# Side-chain changes in a nanobody against a DUF1652 protein

The target is a DUF1652 domain-containing protein from Pseudomonas caspiana.

Target sequence: MYSKPDIQRVLETAFLPSRCECAIGVSDNFSVKLINPESGDIELYVTGIAFSELSTSRSIARLVLSLKEQRDLMGKMELSMKRLG

Starting nanobody, numbered sequentially along the chain: QVQLQESGGGLVQAGGSLRLSCAASGSISILDRMDWDRQAPGKQRELVATIKDDGSTKYADSVKGRFTISRDNAKNTVYLQMNSLKPEDTAVYYCNAADKTDRGYWIVYWGQGTQVTVSS

Structure prediction before any mutation:
Amino acid sequence: MYSKPDIQRVLETAFLPSRCECAIGVSDNFSVKLINPESGDIELYVTGIAFSELSTSRSIARLVLSLKEQRDLMGKMELSMKRLG
Amino acid sequence: QVQLQESGGGLVQAGGSLRLSCAASGSISILDRMDWDRQAPGKQRELVATIKDDGSTKYADSVKGRFTISRDNAKNTVYLQMNSLKPEDTAVYYCNAADKTDRGYWIVYWGQGTQVTVSS
Repeated sequence: MYSKPDIQRVLETAFLPSRCECAIGVSDNFSVKLINPESGDIELYVTGIAFSELSTSRSIARLVLSLKEQRDLMGKMELSMKRLG
Repeated sequence: QVQLQESGGGLVQAGGSLRLSCAASGSISILDRMDWDRQAPGKQRELVATIKDDGSTKYADSVKGRFTISRDNAKNTVYLQMNSLKPEDTAVYYCNAADKTDRGYWIVYWGQGTQVTVSS
């Protein structure tokens, strides 16, 4: 059985060595901040994650992979914007 | 708080067309960037098309000439016109929005995705 505190602990552990600040809001959304452990800078902040994505171990593993891929894509987007501008 | 809602997905035969829509609600600011990504079974999520608030666009090579992204800034809505669809375009299509904060980092808002299935 997965409680909200248990889900938060799983996600925070899954993003080591980066720090993960996870928030479970009252409005059916979930957010994740990934933070560089050395500088303290925010590497990625994603919101709008549906609580249904947190219902099983498989959905949580898929979420972790998707967040890691989003971080990579944001790095590519930042480079593209710099080249365009 | 920004929320994204995709629509327009479905089943279509190869060579057909679909138009996806993504409406952003809850924000009063114009978002810097709106994107479509897709994830096919067994594949990584990939950027398909992006549009900036100034109207400039970029496309993945695999969709150039077939897909067109457009945006209505007044409605914070982005569209993806998909023509000449192939079975390889079968995927869940996600709308994303990104806003660069005054503190210098990106906030990314995820939609829940819409399924596009292209049969041969």

All structures and effects described here are computed predictions, unconfirmed by experiment.

## Candidate 1: Y105->T and V108->P

The starting nanobody is the first reference. In its CDR3 loop, Y105 rests against target I42 and Y45, while V108 touches target Q70 and M74 and forms backbone hydrogen bonds with Y45 and T47. What happens with threonine at 105 and proline at 108?

Prediction: The modelled interaction gets much weaker, and the nanobody has no reliable placement. Proline lacks the backbone NH used in strand pairing, and threonine offers less surface than tyrosine. Either change could be responsible.

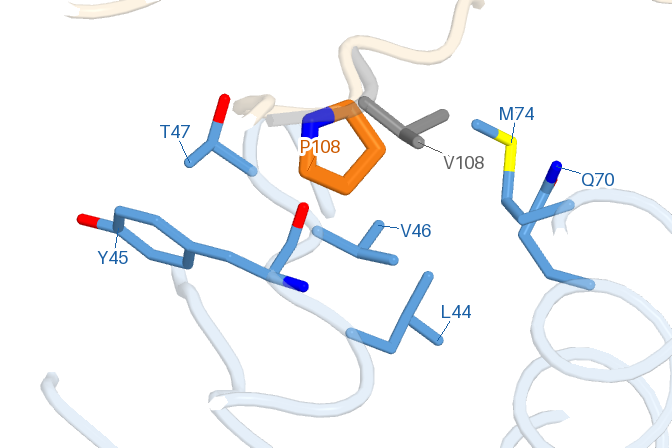
V108->P overlaid on the earlier pose near target Y45, T47, Q70 and M74, with the old side chain gray, the new one orange and target residues blue. Throughout, dashed lines are the polar contacts of just the one model drawn; a bond that most other predictions lack is treated as absent in the text.

## Candidate 2: Y105->H

Can histidine, another flat ring, stand in for Y105 against target I42 and Y45?

Prediction: The modelled interaction weakens sharply, leaving the pose uncertain. Histidine is smaller and more polar, and probably covers these hydrophobic neighbors poorly.

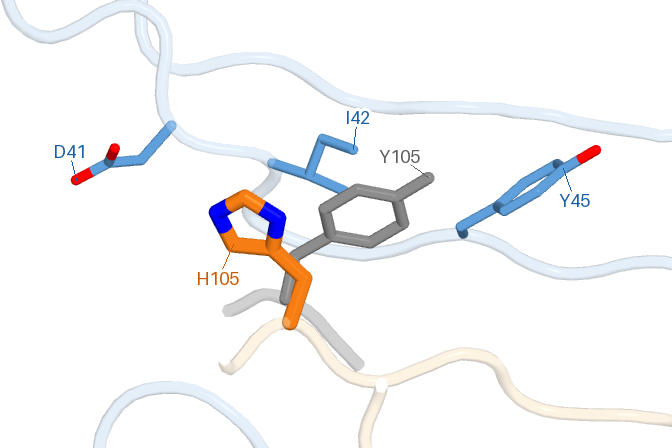
Y105->H with target D41, I42 and Y45.

## Candidate 3: Y105->D

What if a short, negatively charged aspartate replaces the tyrosine lying on target I42 and Y45?

Prediction: The result is a far weaker modelled interaction with no dependable pose. Pressing a carboxylate against nonpolar surface would strip away its water and offer little in return.

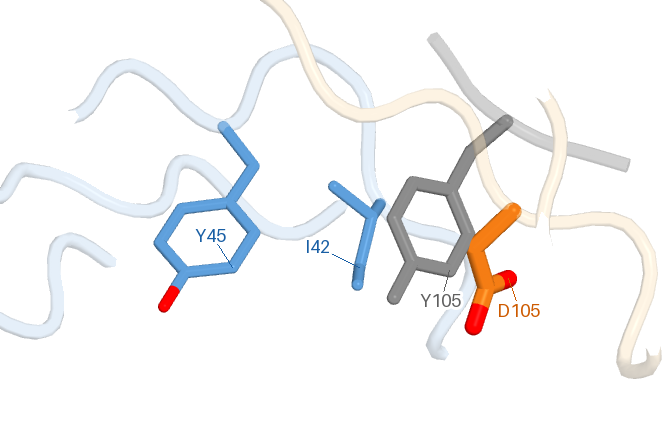
Y105->D with target I42 and Y45.

## Candidate 4: D32->Y

D32, in the nanobody's CDR1, has no lasting contact with the target. What does a tyrosine do here?

Prediction: The modelled interaction gets stronger, and this candidate becomes the reference. Y32 reaches target M77. Nanobody A98 also meets target M74, though framework W110 loses its hydrogen bond to target Q70. Methionine's flexible, sulfur-containing side chain fits well against aromatic rings, which may explain the gain.

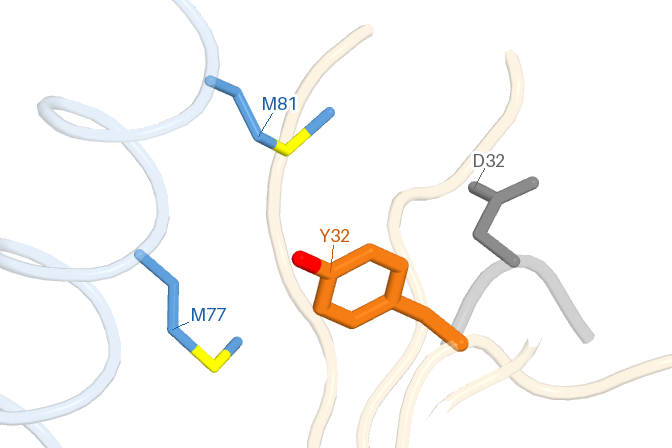
D32->Y with target M77 and M81.

## Candidate 5: D53->N

D53, in CDR2, makes no consistent target contact either. Does removing its charge with asparagine matter?

Prediction: The modelled interaction is essentially unchanged. N53 also stays clear of the target, so the charge seems to matter little. The reference keeps D53.

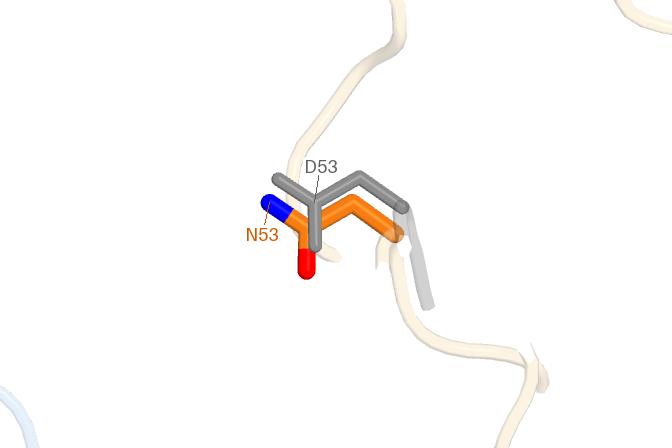
D53->N, with no target residue close enough to draw.

## Candidate 6: Y105->N and I107->A

Y105 touches target I42 and Y45, and nearby I107 touches target Y45 and T47. How does CDR3 fare with asparagine and alanine in their places?

Prediction: The modelled interaction becomes much weaker, and no trustworthy pose emerges. Both changes remove nonpolar surface next to target Y45, a plausible cost that cannot be divided between them.

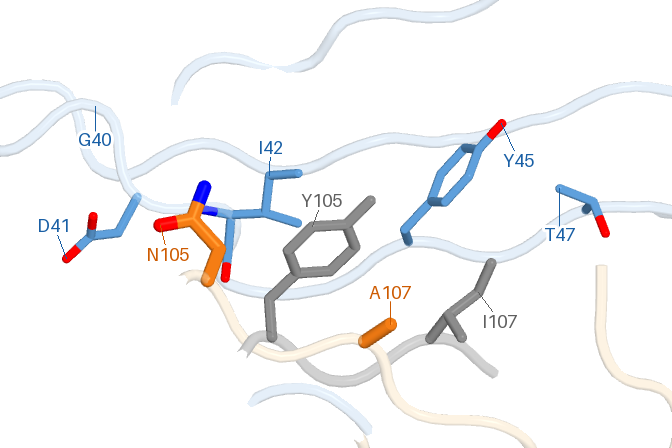
Y105->N and I107->A with target I42, Y45 and T47.

## Candidate 7: Y32->W and Y109->F

Y32 leans on target M77, while Y109 in CDR3 only grazes target T47. What follows from enlarging the first ring and removing the second one's hydroxyl?

Prediction: A much weaker modelled interaction follows. W32 touches target M81 instead of M77, and F109 still just brushes T47. Nanobody Q3 gains a hydrogen bond to target S27, but A98 loses target M74 and W106 loses target M77. The larger ring may disturb the fit against the methionines, although neither change is tested alone.

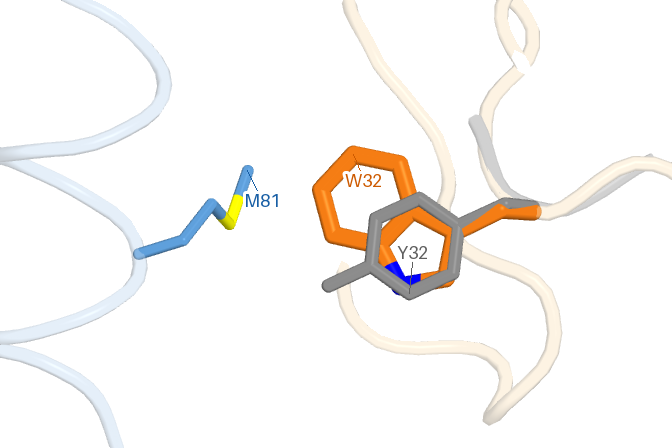
Y32->W near target M81, with the old nanobody overlaid on the new pose.

## Candidate 8: W106->V and V108->M

In CDR3, W106 spans target M74, M77 and M81 and hydrogen-bonds to E78. V108 pairs with the target's strand and touches its V46, Q70 and M74. Can valine and methionine, both hydrophobic, take over?

Prediction: The modelled interaction is far weaker, with the binding position unresolved. Valine has neither tryptophan's breadth nor its side-chain hydrogen-bond donor, and methionine may be too long for position 108. Either could account for the loss.

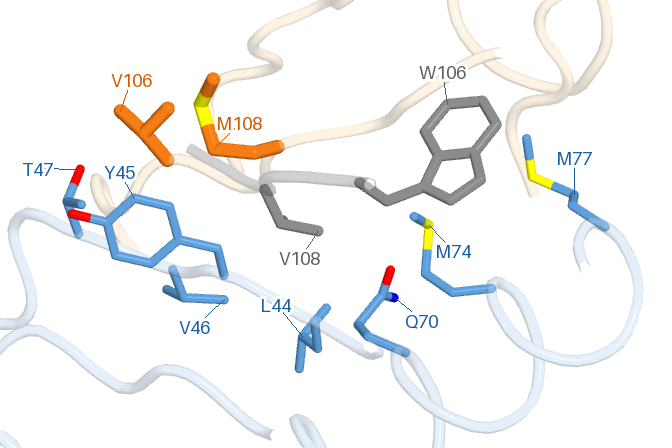
W106->V and V108->M with target Y45, V46, Q70, M74 and M77.

## Candidate 9: I28->S and V108->T

I28, in CDR1, has no regular target contact, whereas V108 sits against target V46, Q70 and M74. What happens when both become polar?

Prediction: The modelled interaction weakens greatly, and the placement is unreliable. Threonine has valine's shape but may bring an unpaired hydroxyl into a sheltered spot. Serine at 28 could also unsettle CDR1.

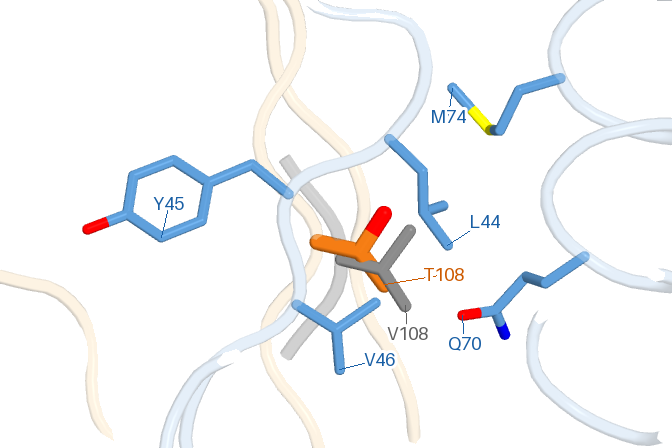
V108->T with target Y45, V46, Q70 and M74.

## Candidate 10: Y105->W and V108->E

Suppose Y105, on target I42 and Y45, grows to tryptophan, and V108, against target V46, Q70 and M74, becomes glutamate. How does the interface respond?

Prediction: The modelled interaction gets much weaker, and no convincing pose is found. Burying a charge at 108 is probably costly, but the bulkier ring at 105 may contribute.

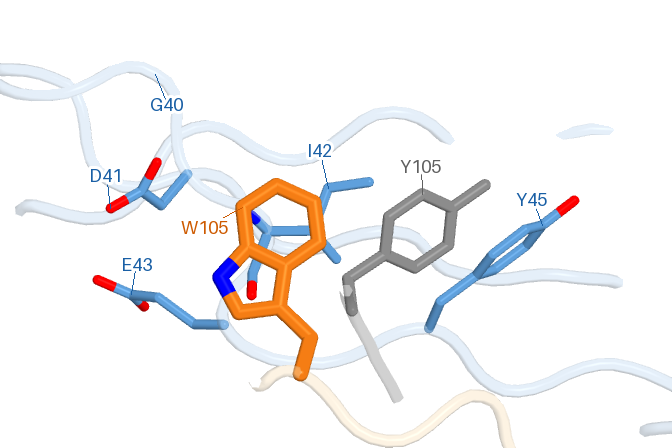
Y105->W overlaid on the earlier pose near target I42, E43 and Y45.

## Candidate 11: Y105->H

The reference now has Y32, and Y105 still touches target I42 and Y45. How does histidine do in this setting?

Prediction: Again the modelled interaction is much weaker and the pose uncertain. The added CDR1 contact apparently cannot make up for losing this tyrosine.

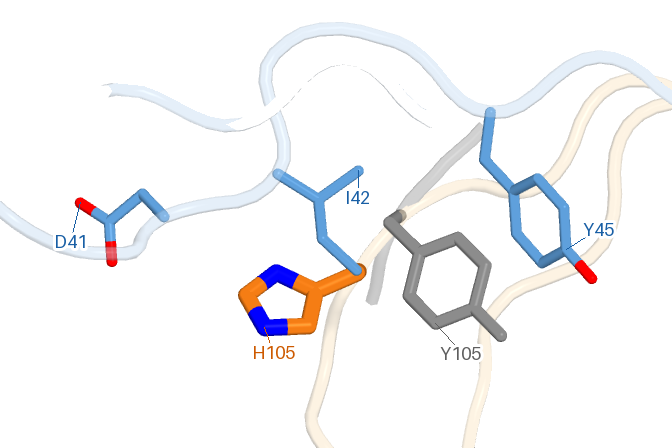
Y105->H with target D41, I42 and Y45.

## Candidate 12: L31->F and D35->G

Neither L31 nor D35, both in CDR1, keeps a contact with the target. What comes of putting phenylalanine and glycine there?

Prediction: The modelled interaction strengthens, and both changes enter the reference. Neither new residue has a lasting target contact. Elsewhere, framework Q44 gains hydrogen bonds to target S66 and the backbone of R62, and Y109 settles against target T47, while W110 loses target S66 and L67. The benefit seems indirect, perhaps a shift in how the nanobody sits, and cannot be assigned to one change.

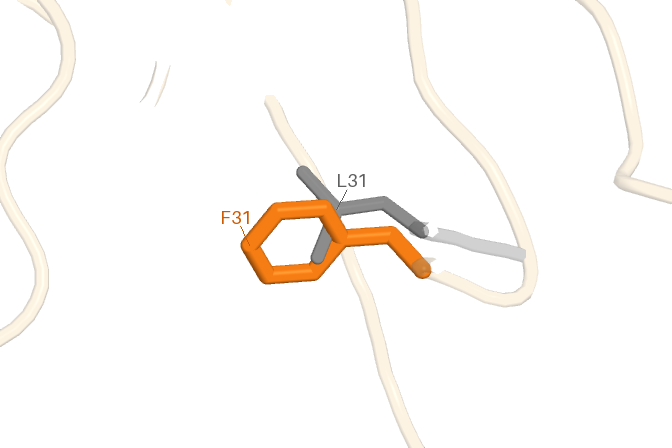
L31->F, with no target residue close enough to draw.

## Candidate 13: Y105->T

On this reference, what does threonine alone do in place of the tyrosine touching target I42 and Y45?

Prediction: The modelled interaction gets weaker. T105 holds on to target I42 but loses Y45, probably because it is too short to reach both.

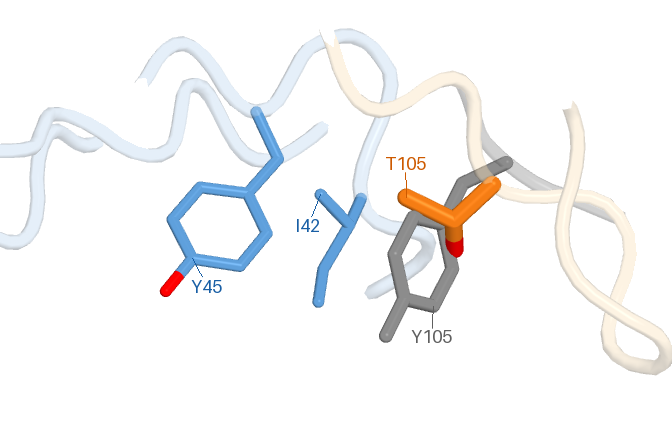
Y105->T with target I42 and Y45.

## Candidate 14: R33->A

R33, in CDR1, lies against target L73 and M77. What happens when this long, charged side chain is cut back to alanine?

Prediction: The modelled interaction grows stronger, and A33 joins the reference. It keeps target M77 and gives up L73. W110 recovers target L67 and its hydrogen bond to Q70, although V108 loses target V46 and nanobody K58 approaches the similarly charged target K76. Removing a bulky charge from a hydrophobic surface may let the rest fit better.

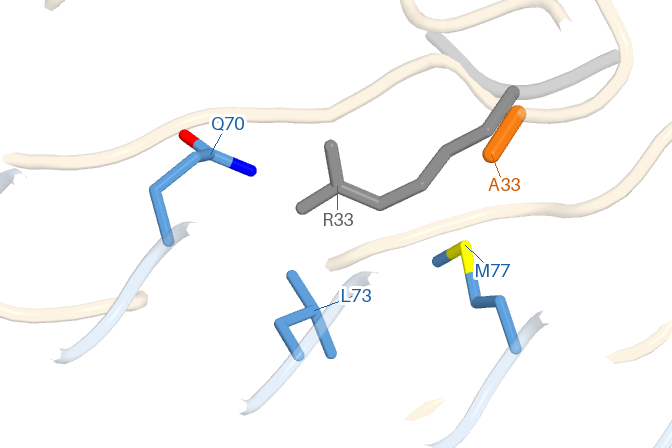
R33->A with target Q70, L73 and M77.

## Candidate 15: Y105->W

With A33 in place, Y105 still contacts target I42 and Y45. What does tryptophan do as a single change?

Prediction: A weaker modelled interaction results. Like threonine, W105 keeps target I42 and loses Y45. The site seems to need a particular shape, which a larger ring does not supply.

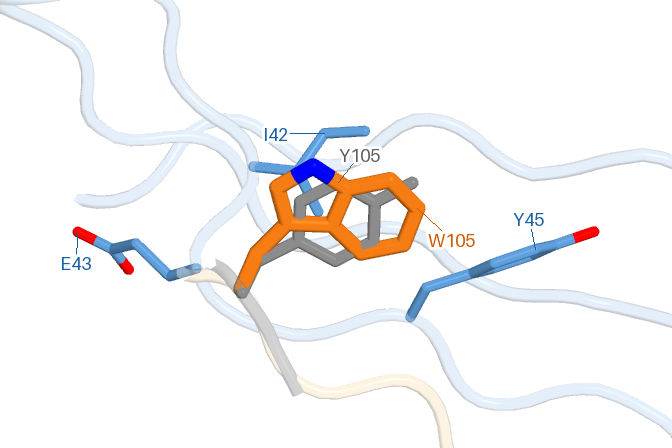
Y105->W with target I42, E43 and Y45.

## Candidate 16: Y105->H

Does the reference, now carrying F31, Y32, A33 and G35, accept histidine in place of the tyrosine on target I42 and Y45?

Prediction: The modelled interaction is once more far weaker, without a reliable pose. Seeing this on different references suggests a local mismatch between histidine and this patch.

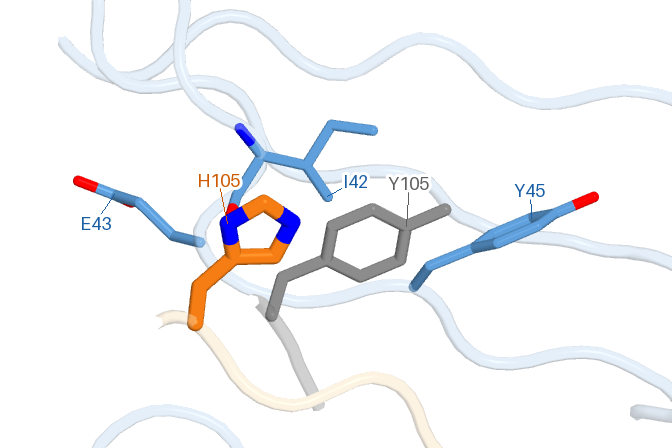
Y105->H with target I42, E43 and Y45.

## Candidate 17: Y32->E and V108->T

Y32 now covers target M77 and M81, and V108 touches target Q70 and M74 while pairing with the strand. What do glutamate and threonine bring?

Prediction: They bring a much weaker modelled interaction and an unresolved placement. Glutamate returns a negative charge to 32, where tyrosine outperformed aspartate, and threonine makes 108 more polar. Both are plausible causes.

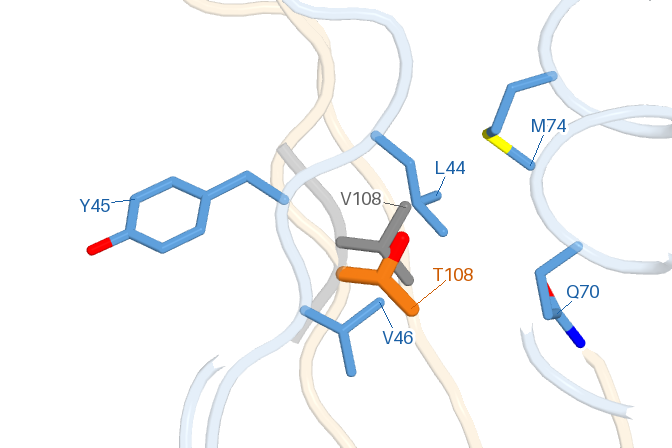
V108->T with target Y45, V46, Q70 and M74.

## Candidate 18: A98->T

A98, at the base of CDR3, touches target M74. What happens with the somewhat larger threonine?

Prediction: The modelled interaction weakens sharply. T98 still touches target M74, I107 gains target T47, and K58 moves away from target K76. However, A33 loses target M77, and W106 loses a backbone hydrogen bond with target Y45. The branched side chain may act as a wedge in a tight space.

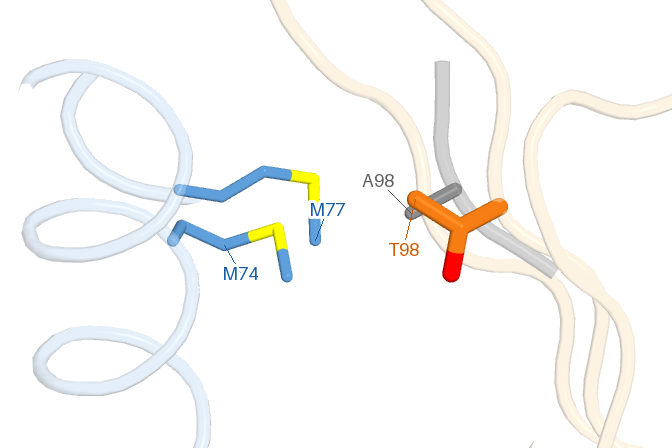
A98->T with target M74 and M77.

## Candidate 19: I107->V

I107 rests on target Y45. Does it matter if valine shortens it by one carbon?

Prediction: The modelled interaction stays about level. V107 retains target Y45, suggesting that the extra carbon adds little, and K58 no longer sits near target K76. The reference keeps I107.

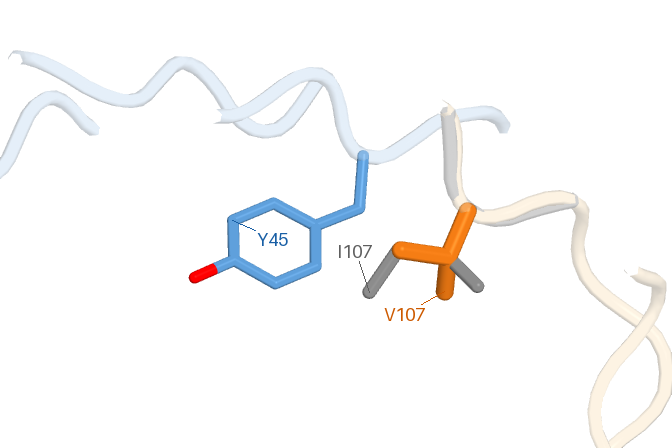
I107->V with target Y45.

## What this target wants from a binder

The best design is candidate 14, carrying L31->F, D32->Y, R33->A and D35->G. Its modelled interaction is much stronger than the starting nanobody's, and its interface is predicted with confidence.

Final sequence: QVQLQESGGGLVQAGGSLRLSCAASGSISIFYAMGWDRQAPGKQRELVATIKDDGSTKYADSVKGRFTISRDNAKNTVYLQMNSLKPEDTAVYYCNAADKTDRGYWIVYWGQGTQVTVSS

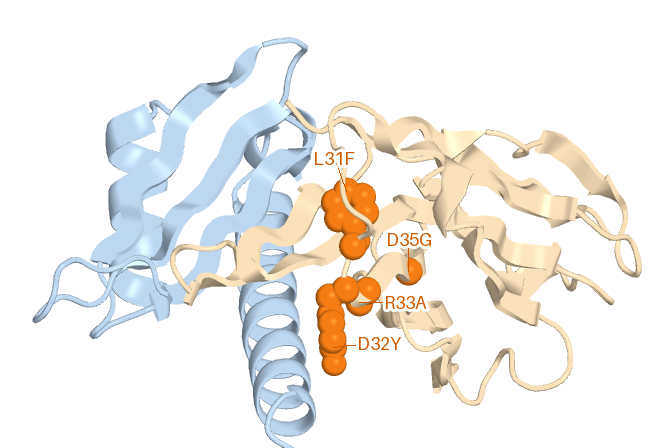
The final complex, with the target pale blue, the nanobody pale orange and side chains that differ from the start as orange spheres.

The predictions favor a binder that pairs with the target's strand and covers the neighboring helical surface. Nanobody W106, V108 and W110 supply backbone hydrogen bonds to target Y45 and T47. W110 also lies among target V46, I49, L63 and L67, and framework Q44 hydrogen-bonds to target R62 and S66, though neither nanobody position is varied here.

At 105, the predictions prefer tyrosine, which reaches both target I42 and Y45. Position 107 accepts isoleucine or valine. Keeping W106 and V108 looks prudent, although their replacements are only tested alongside other changes.

Around target M74, M77 and M81, the favored arrangement is aromatic residues at 32 and 106 with small alanines at 33 and 98. Nanobody K100 adds a salt bridge to target E78. F31 and G35 help as a pair, apparently indirectly.

The predictions argue against replacing Y105, putting threonine at 98 or placing charges at 32 and 33, and less conclusively against proline, polar or longer side chains at 108.